Substitutions in a minibinder against a NUDIX domain-containing protein

The target was a NUDIX domain-containing protein from Alphaproteobacteria.

Target sequence: MTRSYPDRPIVAVGVVVLDGERVLLVRRARAPKAGQWSLPGGAQHLGETAREAAAREVREETGLDVAVGGLIDVVDYVDHDGNGAVRHHYTLIDYWARPNGRRLLQAADDAAAAAWFDPDGLDNLALWDETRRVIALARLKAAKAAAS

Starting minibinder sequence: MSKAKIEKVLKNLEEALKVDLEEPVEVVEYPDEDGDSPEEAIEELKEIFNIPDDYDAKILAEVAFKKGDDYTAYIFRVTTPSGKESTYIGIIKK

The predicted pose of the binder on its target:
Amino acid sequence: MTRSYPDRPIVAVGVVVLDGERVLLVRRARAPKAGQWSLPGGAQHLGETAREAAAREVREETGLDVAVGGLIDVVDYVDHDGNGAVRHHYTLIDYWARPNGRRLLQAADDAAAAAWFDPDGLDNLALWDETRRVIALARLKAAKAAAS
Amino acid sequence: MSKAKIEKVLKNLEEALKVDLEEPVEVVEYPDEDGDSPEEAIEELKEIFNIPDDYDAKILAEVAFKKGDDYTAYIFRVTTPSGKESTYIGIIKK
């Protein structure tokens, strides 16, 4: 099944990894989003849970081990071509997570770079509005979980 | 890292982060445990760039690259007591 013009929505994950106030992002190496920063994440594999996909994608793209925390939100990404046909359709299951285990960052797979960003550093990035919303919501949810 | 690789890293960071770099960047090799805490990294970078102790410095980003590019890049902002801001990049070999 190709990622373009799929015959059904593709289930994927996105992960907001938090270390204090810092958030982990990856710079995409491949088109169409080459050079753009985004959350670590990718398509769920057959036979794994969405939580397993979240931890796997972070490790594969950044070398970081994480403990996956709670669900942030489910986000729809739908992209149309110039003729109005659906070119991409993802149902994104977004989790927050914290470092737990290996902490040495090393970009790999589709990531040209992996980086921790302070909140002020995020202000300069051209991020998708939904990514900014999800990061903000992740901070609230993660803080609430720590207070319990 | 060769000078050519450093320049490529800087160009990629400028493009990705949409910052304009006006100062030369120095490559510093730390022996071990570089970047264990942001506070330690800030103090070392302030020393390298001869930034006065009373200037505030904040790491905006800590960037790692693919295997074979064994550097961490720190993008940090320095604020003078008068409120003027400058952005520096330190590239530190892992």

All structures and outcomes here were predicted by computer, and none was tested by experiment.

Variant 1. K18N+K67E+K94R changed three loop lysines of the starting binder, which served as the first parent. K18 had grazed target A126, K67 had rested against target Q106, and K94 had donated a hydrogen bond to the backbone of target L105. Scoring the variant suggested better binding, and it became the parent. N18 and E67 made no lasting contact, and R94 only brushed target L104. The gains lay elsewhere: binder P38 met target R22, and binder K66 added contact with target A108 and a backbone hydrogen bond with target A112, while binder F65 lost its backbone bond to target A107. The loop around K66 may have settled more favorably, but no single substitution could be credited.

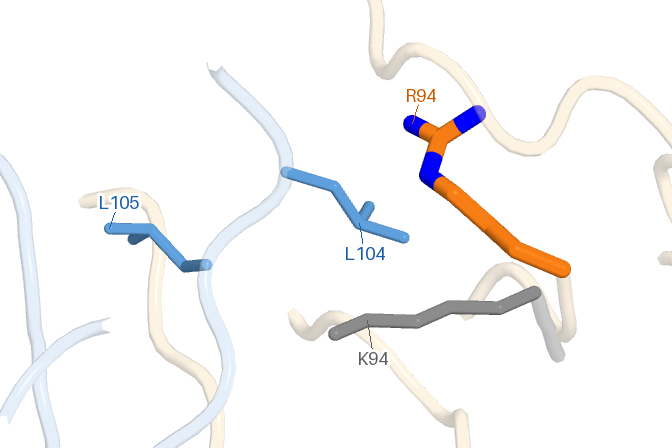
K94R beside target L104 and L105, with the old side chain in gray, the new one in orange and target residues in blue. In every panel, a dashed line is a polar contact in that particular model; the text counts only contacts that most of the models share.

Variant 2. E15A+G35A+L60I altered the binder's first helix, a loop and its second strand. E15 had lightly touched target R27, G35 had skimmed target L104, and L60 had formed a backbone hydrogen bond with target D118. With these substitutions, the binder was predicted to bind far less avidly, and the parent was kept. I60 retained the bond and leaned on D118, A15 still grazed R27, and A35 lost its contact. Binder L17, P38 and K58 lost packing against target W37, R22 and D118, respectively. Such scattered losses hinted at a shift in how the binder sat, though its source was unclear.

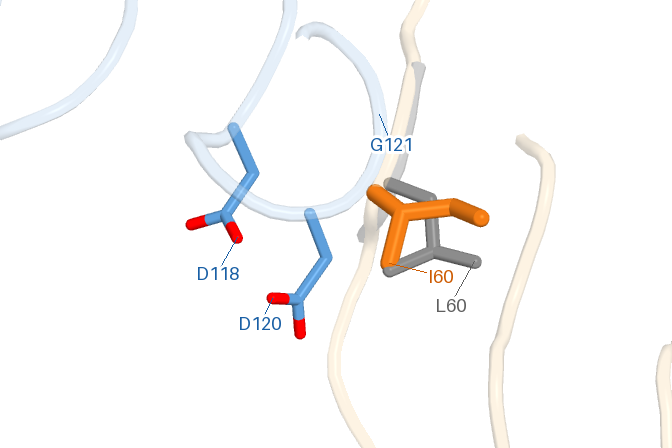
L60I with target D118, D120 and G121.

Variant 3. I59M+F65L+R77K fell in the binder's second and third strands. I59 had been at the edge of target D118, F65 had lain against target A113, and R77 had formed a salt bridge with target D120. The modelled complex was likely looser than the parent's, so the variant was dropped. K77 preserved the salt bridge and M59 reached target R22, but L65 only skimmed target A107, A112 and A113. Binder E39 took over from E62 as the salt-bridge partner of R22, and binder K58 lost packing on D118. Leucine may have covered the small target alanines less well than a broad aromatic ring did.

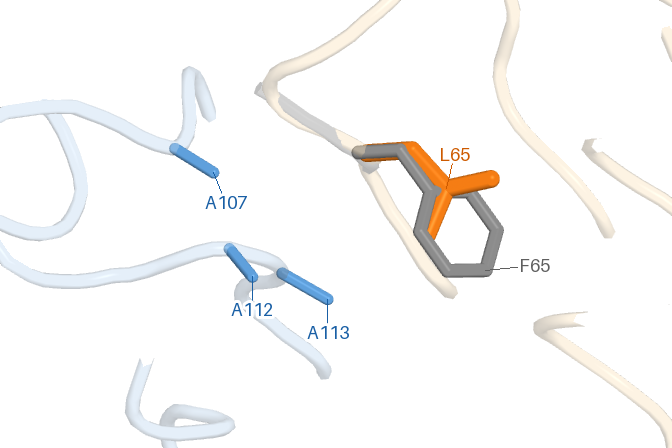
F65L with target A107, A112 and A113.

Variant 4. P38F+V63I+R94N replaced binder P38, in the second helix against target R22; V63, in the second strand against target A115; and R94, which brushed target L104. For this variant, binding was expected to be weaker than the parent's, and it was set aside. Each new residue kept its predecessor's contact. Binder L60 and R77 gained packing against target D120, while binder L17 came away from target W37. The added bulk at 38 or 63 might have nudged the first helix, but the contacts gave no clear explanation.

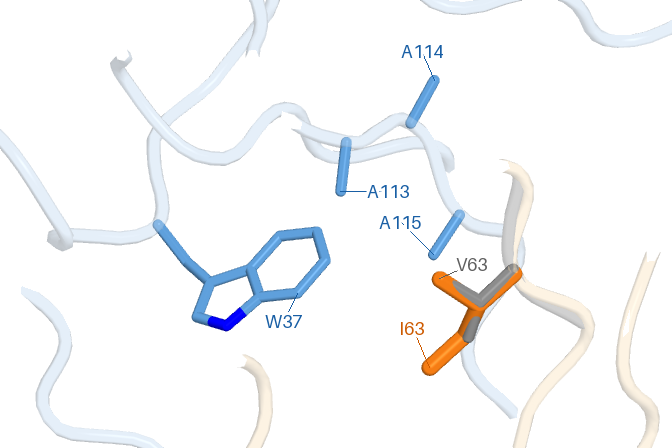
V63I with target W37, A113, A114 and A115.

Variant 5. E62A+F65T+K66D changed the binder's second strand and the loop after it. E62 had formed a salt bridge with target R22 and both packed and paired backbones with target W116. F65 had covered target A113. K66 had lain along target A107, A108 and A112, hydrogen bonding to the backbones of target D109 and A112. Taking on these substitutions brought a large predicted loss of binding, and the parent stayed. A62 kept only its backbone bond, with binder E39 picking up R22, and T65 made only glancing contacts. D66 lost A108 and the bond to D109, as might be expected when a long positive side chain gives way to a short negative one. Since the backbone pairing survived, it appeared insufficient without the side chains.

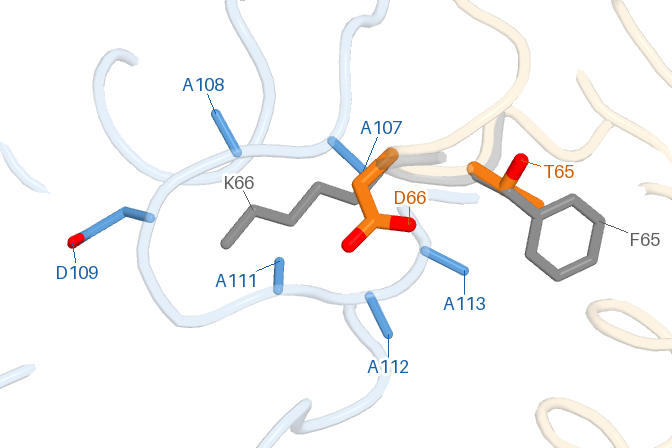
K66D and F65T with target A107, A108, D109, A112 and A113.

Variant 6. K58W+A64Q sat toward opposite ends of the binder's second strand. K58 had packed against target D118 and formed salt bridges with it and target D120. A64 had touched target L105 and paired backbones with target A114. The prediction flagged a possible affinity loss, and the variant was not kept. Q64 held both contacts, added target Q106 and hydrogen bonded to the backbone of target A107. W58, however, only grazed the two aspartates, and binder R77 also lost its salt bridge to D120. Removing charge pairing from this acidic patch was a plausible cost, although Q64 could have contributed too.

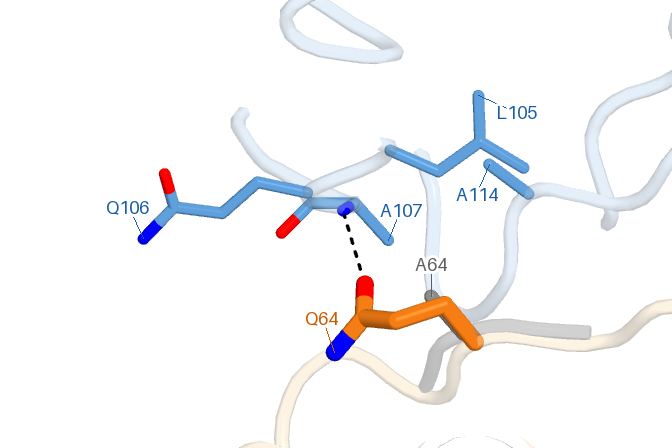
A64Q with target L105, Q106, A107 and A114.

Variant 7. V63E+F65T+K66H replaced binder V63 and F65, which had rested on target A115 and A113, and K66, which had gripped the target between A107 and A112. Scoring suggested much poorer binding, leaving the parent in place. The binder could not be positioned reliably on the target, so no new contacts could be read. Putting a charge and a small polar group against an alanine-rich strand, while also removing the lysine, probably undermined the center of the interface.

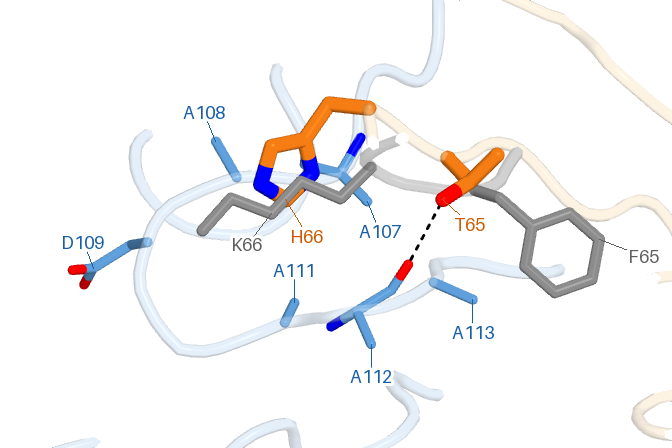
K66H and F65T with target A107, A108, D109, A112 and A113.

Variant 8. A16E+A64L enlarged two binder alanines. A16, in the first helix, had nestled against target R27 and W37, with its backbone hydrogen bonded to W37. A64 had contacted target L105 and A114. With this pair, the modelled binder appeared to bind less avidly, and it was discarded. E16 formed a salt bridge with R27 but gave up W37, while L64 reproduced the alanine's contacts. Binder L60 gained target D120, but binder P38, K58 and F65 lost packing against target R22, D118 and A113. The larger side chains may have disturbed the fit by more than a new salt bridge could repay.

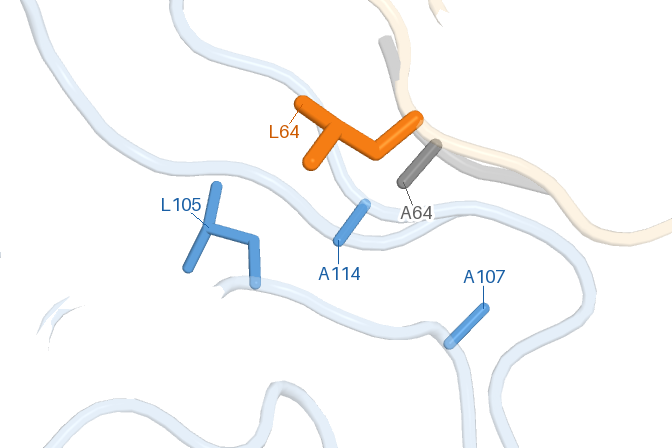
A64L with target L105, A107 and A114.

Variant 9. D34E+F65V+R77H changed binder D34, a loop residue that skirted target R103 and L104, along with F65 on target A113 and R77, the partner of target D120. The predicted complex was likely looser, and the parent was retained. E34 and H77 had no persistent contacts, and V65 scarcely reached A113. Binder L17, K58 and K66 also lost packing against target W37, D118 and A107. Histidine is shorter than arginine and mostly uncharged, which probably explained the missing salt bridge, while valine offered less surface than phenylalanine.

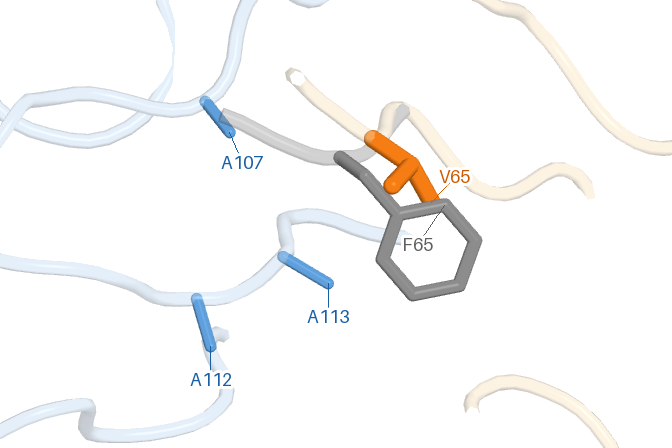
F65V with target A107, A112 and A113.

Variant 10. A16V+R77K made two modest changes to the binder, at the alanine beside target R27 and W37 and the arginine paired with target D120. Binding was expected to be weaker than the parent's, so neither was carried forward. V16 touched W37 and hydrogen bonded through its backbone to R27, and binder D70 gained a hydrogen bond to target Q106. However, binder L17 left both target W37 and F117, and binder K58 lost packing against target D118. The branched valine may have crowded its neighbor away. K77 lost the salt bridge it had held in variant 3, suggesting that lysine was a less dependable partner than arginine.

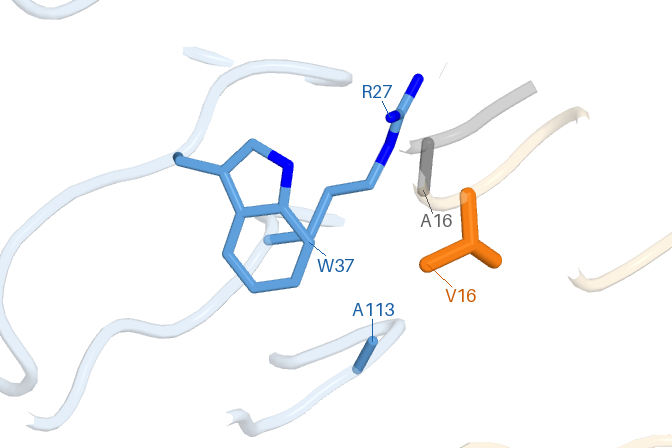
A16V with target R27, W37 and A113.

Variant 11. E15Q+A16L+I59K replaced binder E15, which grazed target R27; A16, which lay against target R27 and W37; and I59, which brushed target D118. Adopting them led to a predicted loss of binding, and the parent stood. Q15 and L16 both formed backbone hydrogen bonds to R27, and L16 kept the alanine's contacts while reaching target A113. Yet binder L17 again lost W37. K59 placed a positive charge near target R22, and binder K58 lost both its packing and its salt bridge with D118. Charge repulsion and crowding in the helix were both possible causes.

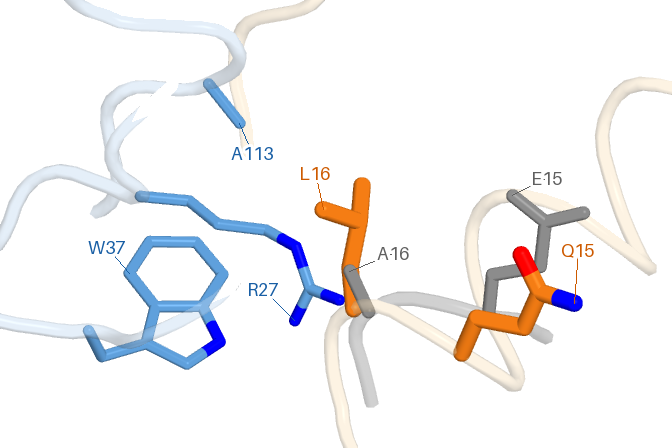
A16L and E15Q with target R27, W37 and A113.

Variant 12. D69T+S82E changed two binder loop residues, neither of which had consistently touched the target. The prediction flagged a possible drop in affinity, and the variant was passed over. T69 just reached target Q106, and E82 remained out of contact. The contacts did not explain this result.

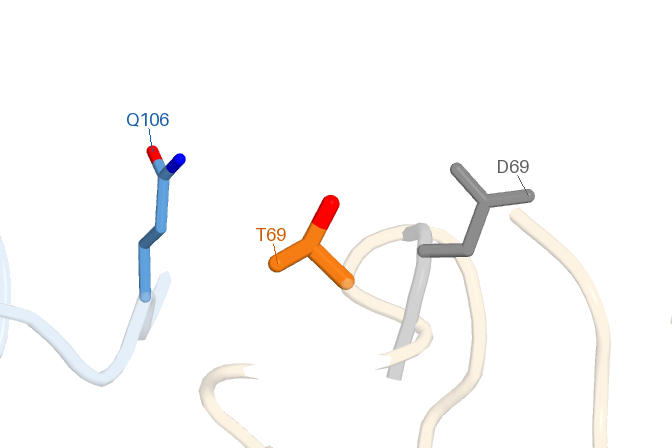
D69T with target Q106.

Variant 13. D36M+P38L changed binder D36, a loop residue with no regular target contact, and P38, which lay against target R22. Scoring the pair suggested better binding, and this variant became the parent. M36 stayed clear of the target, and L38 kept the contact with R22. Binder E15 gained a backbone hydrogen bond to target R27, and binder R77 added packing against target D120. Flexible leucine may have suited the hydrocarbon stem of R22 better than either proline or the bulkier phenylalanine of variant 4, but its effect could not be separated from that of M36.

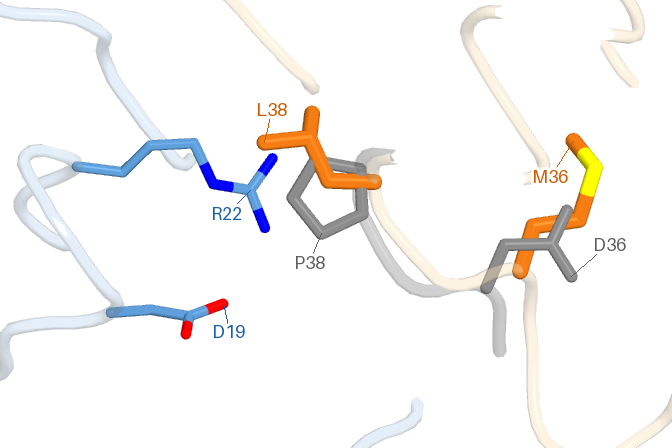
P38L and D36M with target D19 and R22.

Variant 14. D34E+A64N+F65L altered binder D34, at the fringe of target R103 and L104; A64, in contact with target L105 and A114; and F65, on target A113. With these changes, the binder was predicted to bind less avidly than the new parent, which was kept. E34 behaved like the aspartate. N64 added contact with target Q106 and a hydrogen bond to the backbone of target A107, while L65 again only skimmed the target alanines. The extra polar contact apparently did not offset the other changes, including the loss of the ring.

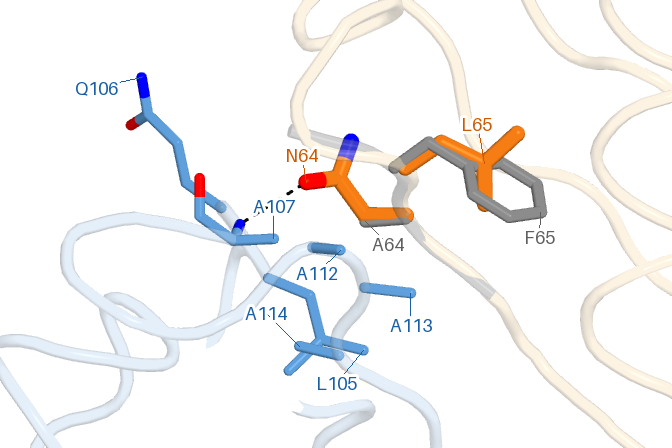
A64N and F65L with target L105, Q106, A107, A112, A113 and A114.

Variant 15. N12A+A64N combined a change at binder N12, in the first helix and without a stable target contact, with one at A64, which adjoined target L105 and A114. The modelled complex was likely looser than the parent's, and the variant was dropped. A12 stayed out of contact. N64 hydrogen bonded to the backbones of target L105 and A107, and both it and binder D70 reached target Q106. Meanwhile, binder A16 lost its packing against target R27 and its bond to target W37, and binder L17 left target F117. The gains near position 64 seemed to come at the helix's expense, though either substitution could have been responsible.

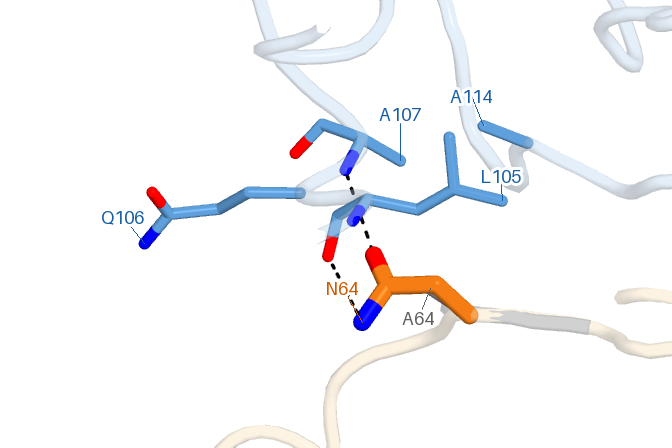
A64N with target L105, Q106, A107 and A114.

Variant 16. D34E+F65L+I89V changed binder D34, near target R103 and L104; F65, against target A113; and I89, a fourth-strand residue with no sustained target contact. Binding was expected to be far weaker than the parent's, so the parent remained. E34 grazed only L104, L65 again sat loosely, and V89 stayed off the target. Binder A16 gained packing against target W37, while binder E15 lost its bond to target R27. These small changes did not account for so large a drop. Since variant 14 had shared the other two substitutions, I89V might have added to the cost by loosening the binder's own fold.

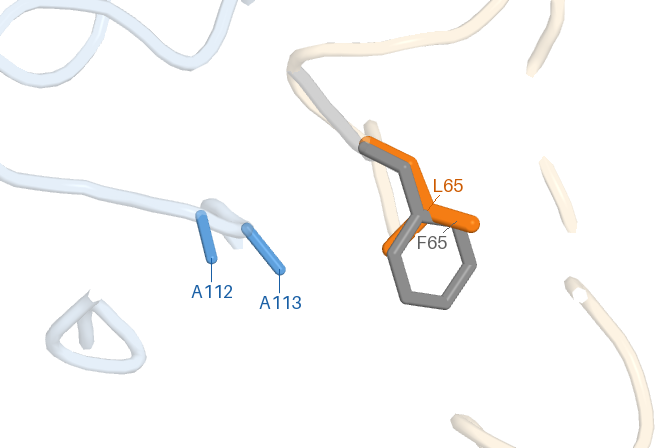
F65L with target A112 and A113.

Variant 17. E33I+A64N replaced binder E33, a loop residue that brushed target L104, and A64, which touched target L105 and paired with target A114. Taking on the pair gave a predicted loss of binding, and it was not adopted. I33 lost the faint contact, while N64 once more added target Q106 and a hydrogen bond to target A107. A64N had now accompanied a predicted loss with three different sets of partners, though never tested alone. Its new bonds may not have repaid the cost of fitting a larger side chain and stripping water from its amide.

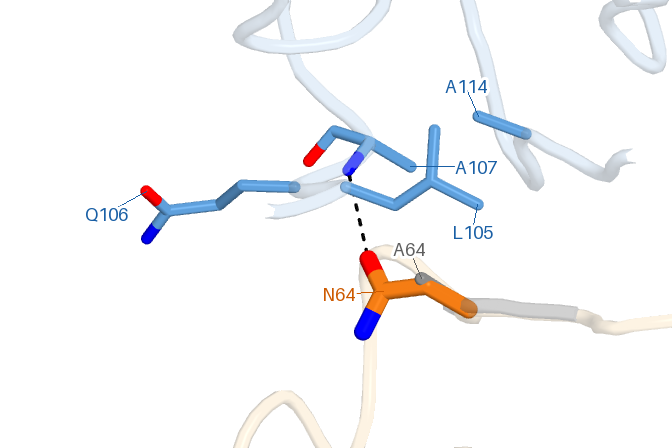
A64N with target L105, Q106, A107 and A114.

The best design overall was variant 13, carrying K18N+D36M+P38L+K67E+K94R. It was predicted to bind far better than the starting binder, with a confidently modelled interface.

Final minibinder sequence: MSKAKIEKVLKNLEEALNVDLEEPVEVVEYPDEDGMSLEEAIEELKEIFNIPDDYDAKILAEVAFKEGDDYTAYIFRVTTPSGKESTYIGIIKR

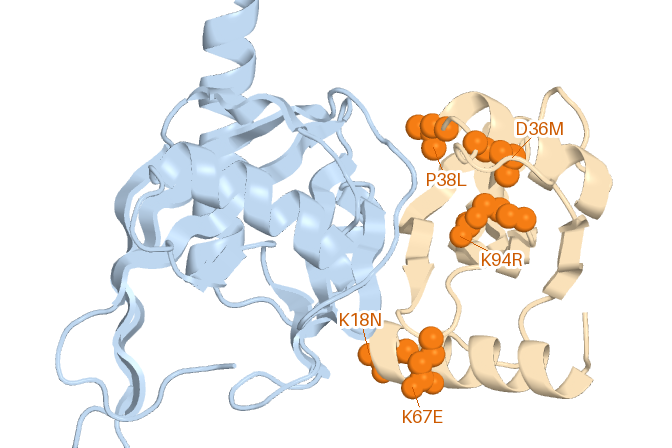
The whole final complex, with the target in pale blue, the binder in pale orange and side chains that differ from the start as orange spheres.

Because substitutions always came in groups, the preferences at single positions remained inferences. The predictions favored a binder strand that paired its backbone, through L60, E62, A64 and the adjoining K66, with target D118, W116, A114 and A112. Along that stretch of the binder, they favored an acid at 62 for target R22, a compact nonpolar residue at 63 for target A115, alanine at 64, phenylalanine at 65 over target A113, and lysine at 66 reaching the backbone of target D109. On the flanks, they favored binder K58 and R77 facing the acidic target pair D118 and D120, a small binder A16 beside target R27 and W37, and binder L17 against target W37 and F117. Both predicted gains came from changes at the binder's periphery, including leucine at 38 beside target R22, that left these central side chains intact.

The predictions disfavored variants that enlarged binder positions 16 or 64, replaced the ring at 65, removed the positive charges at 58, 66 or 77, or put a positive charge at 59 near target R22. An extra hydrogen bond or salt bridge was not in itself a sign of better predicted binding.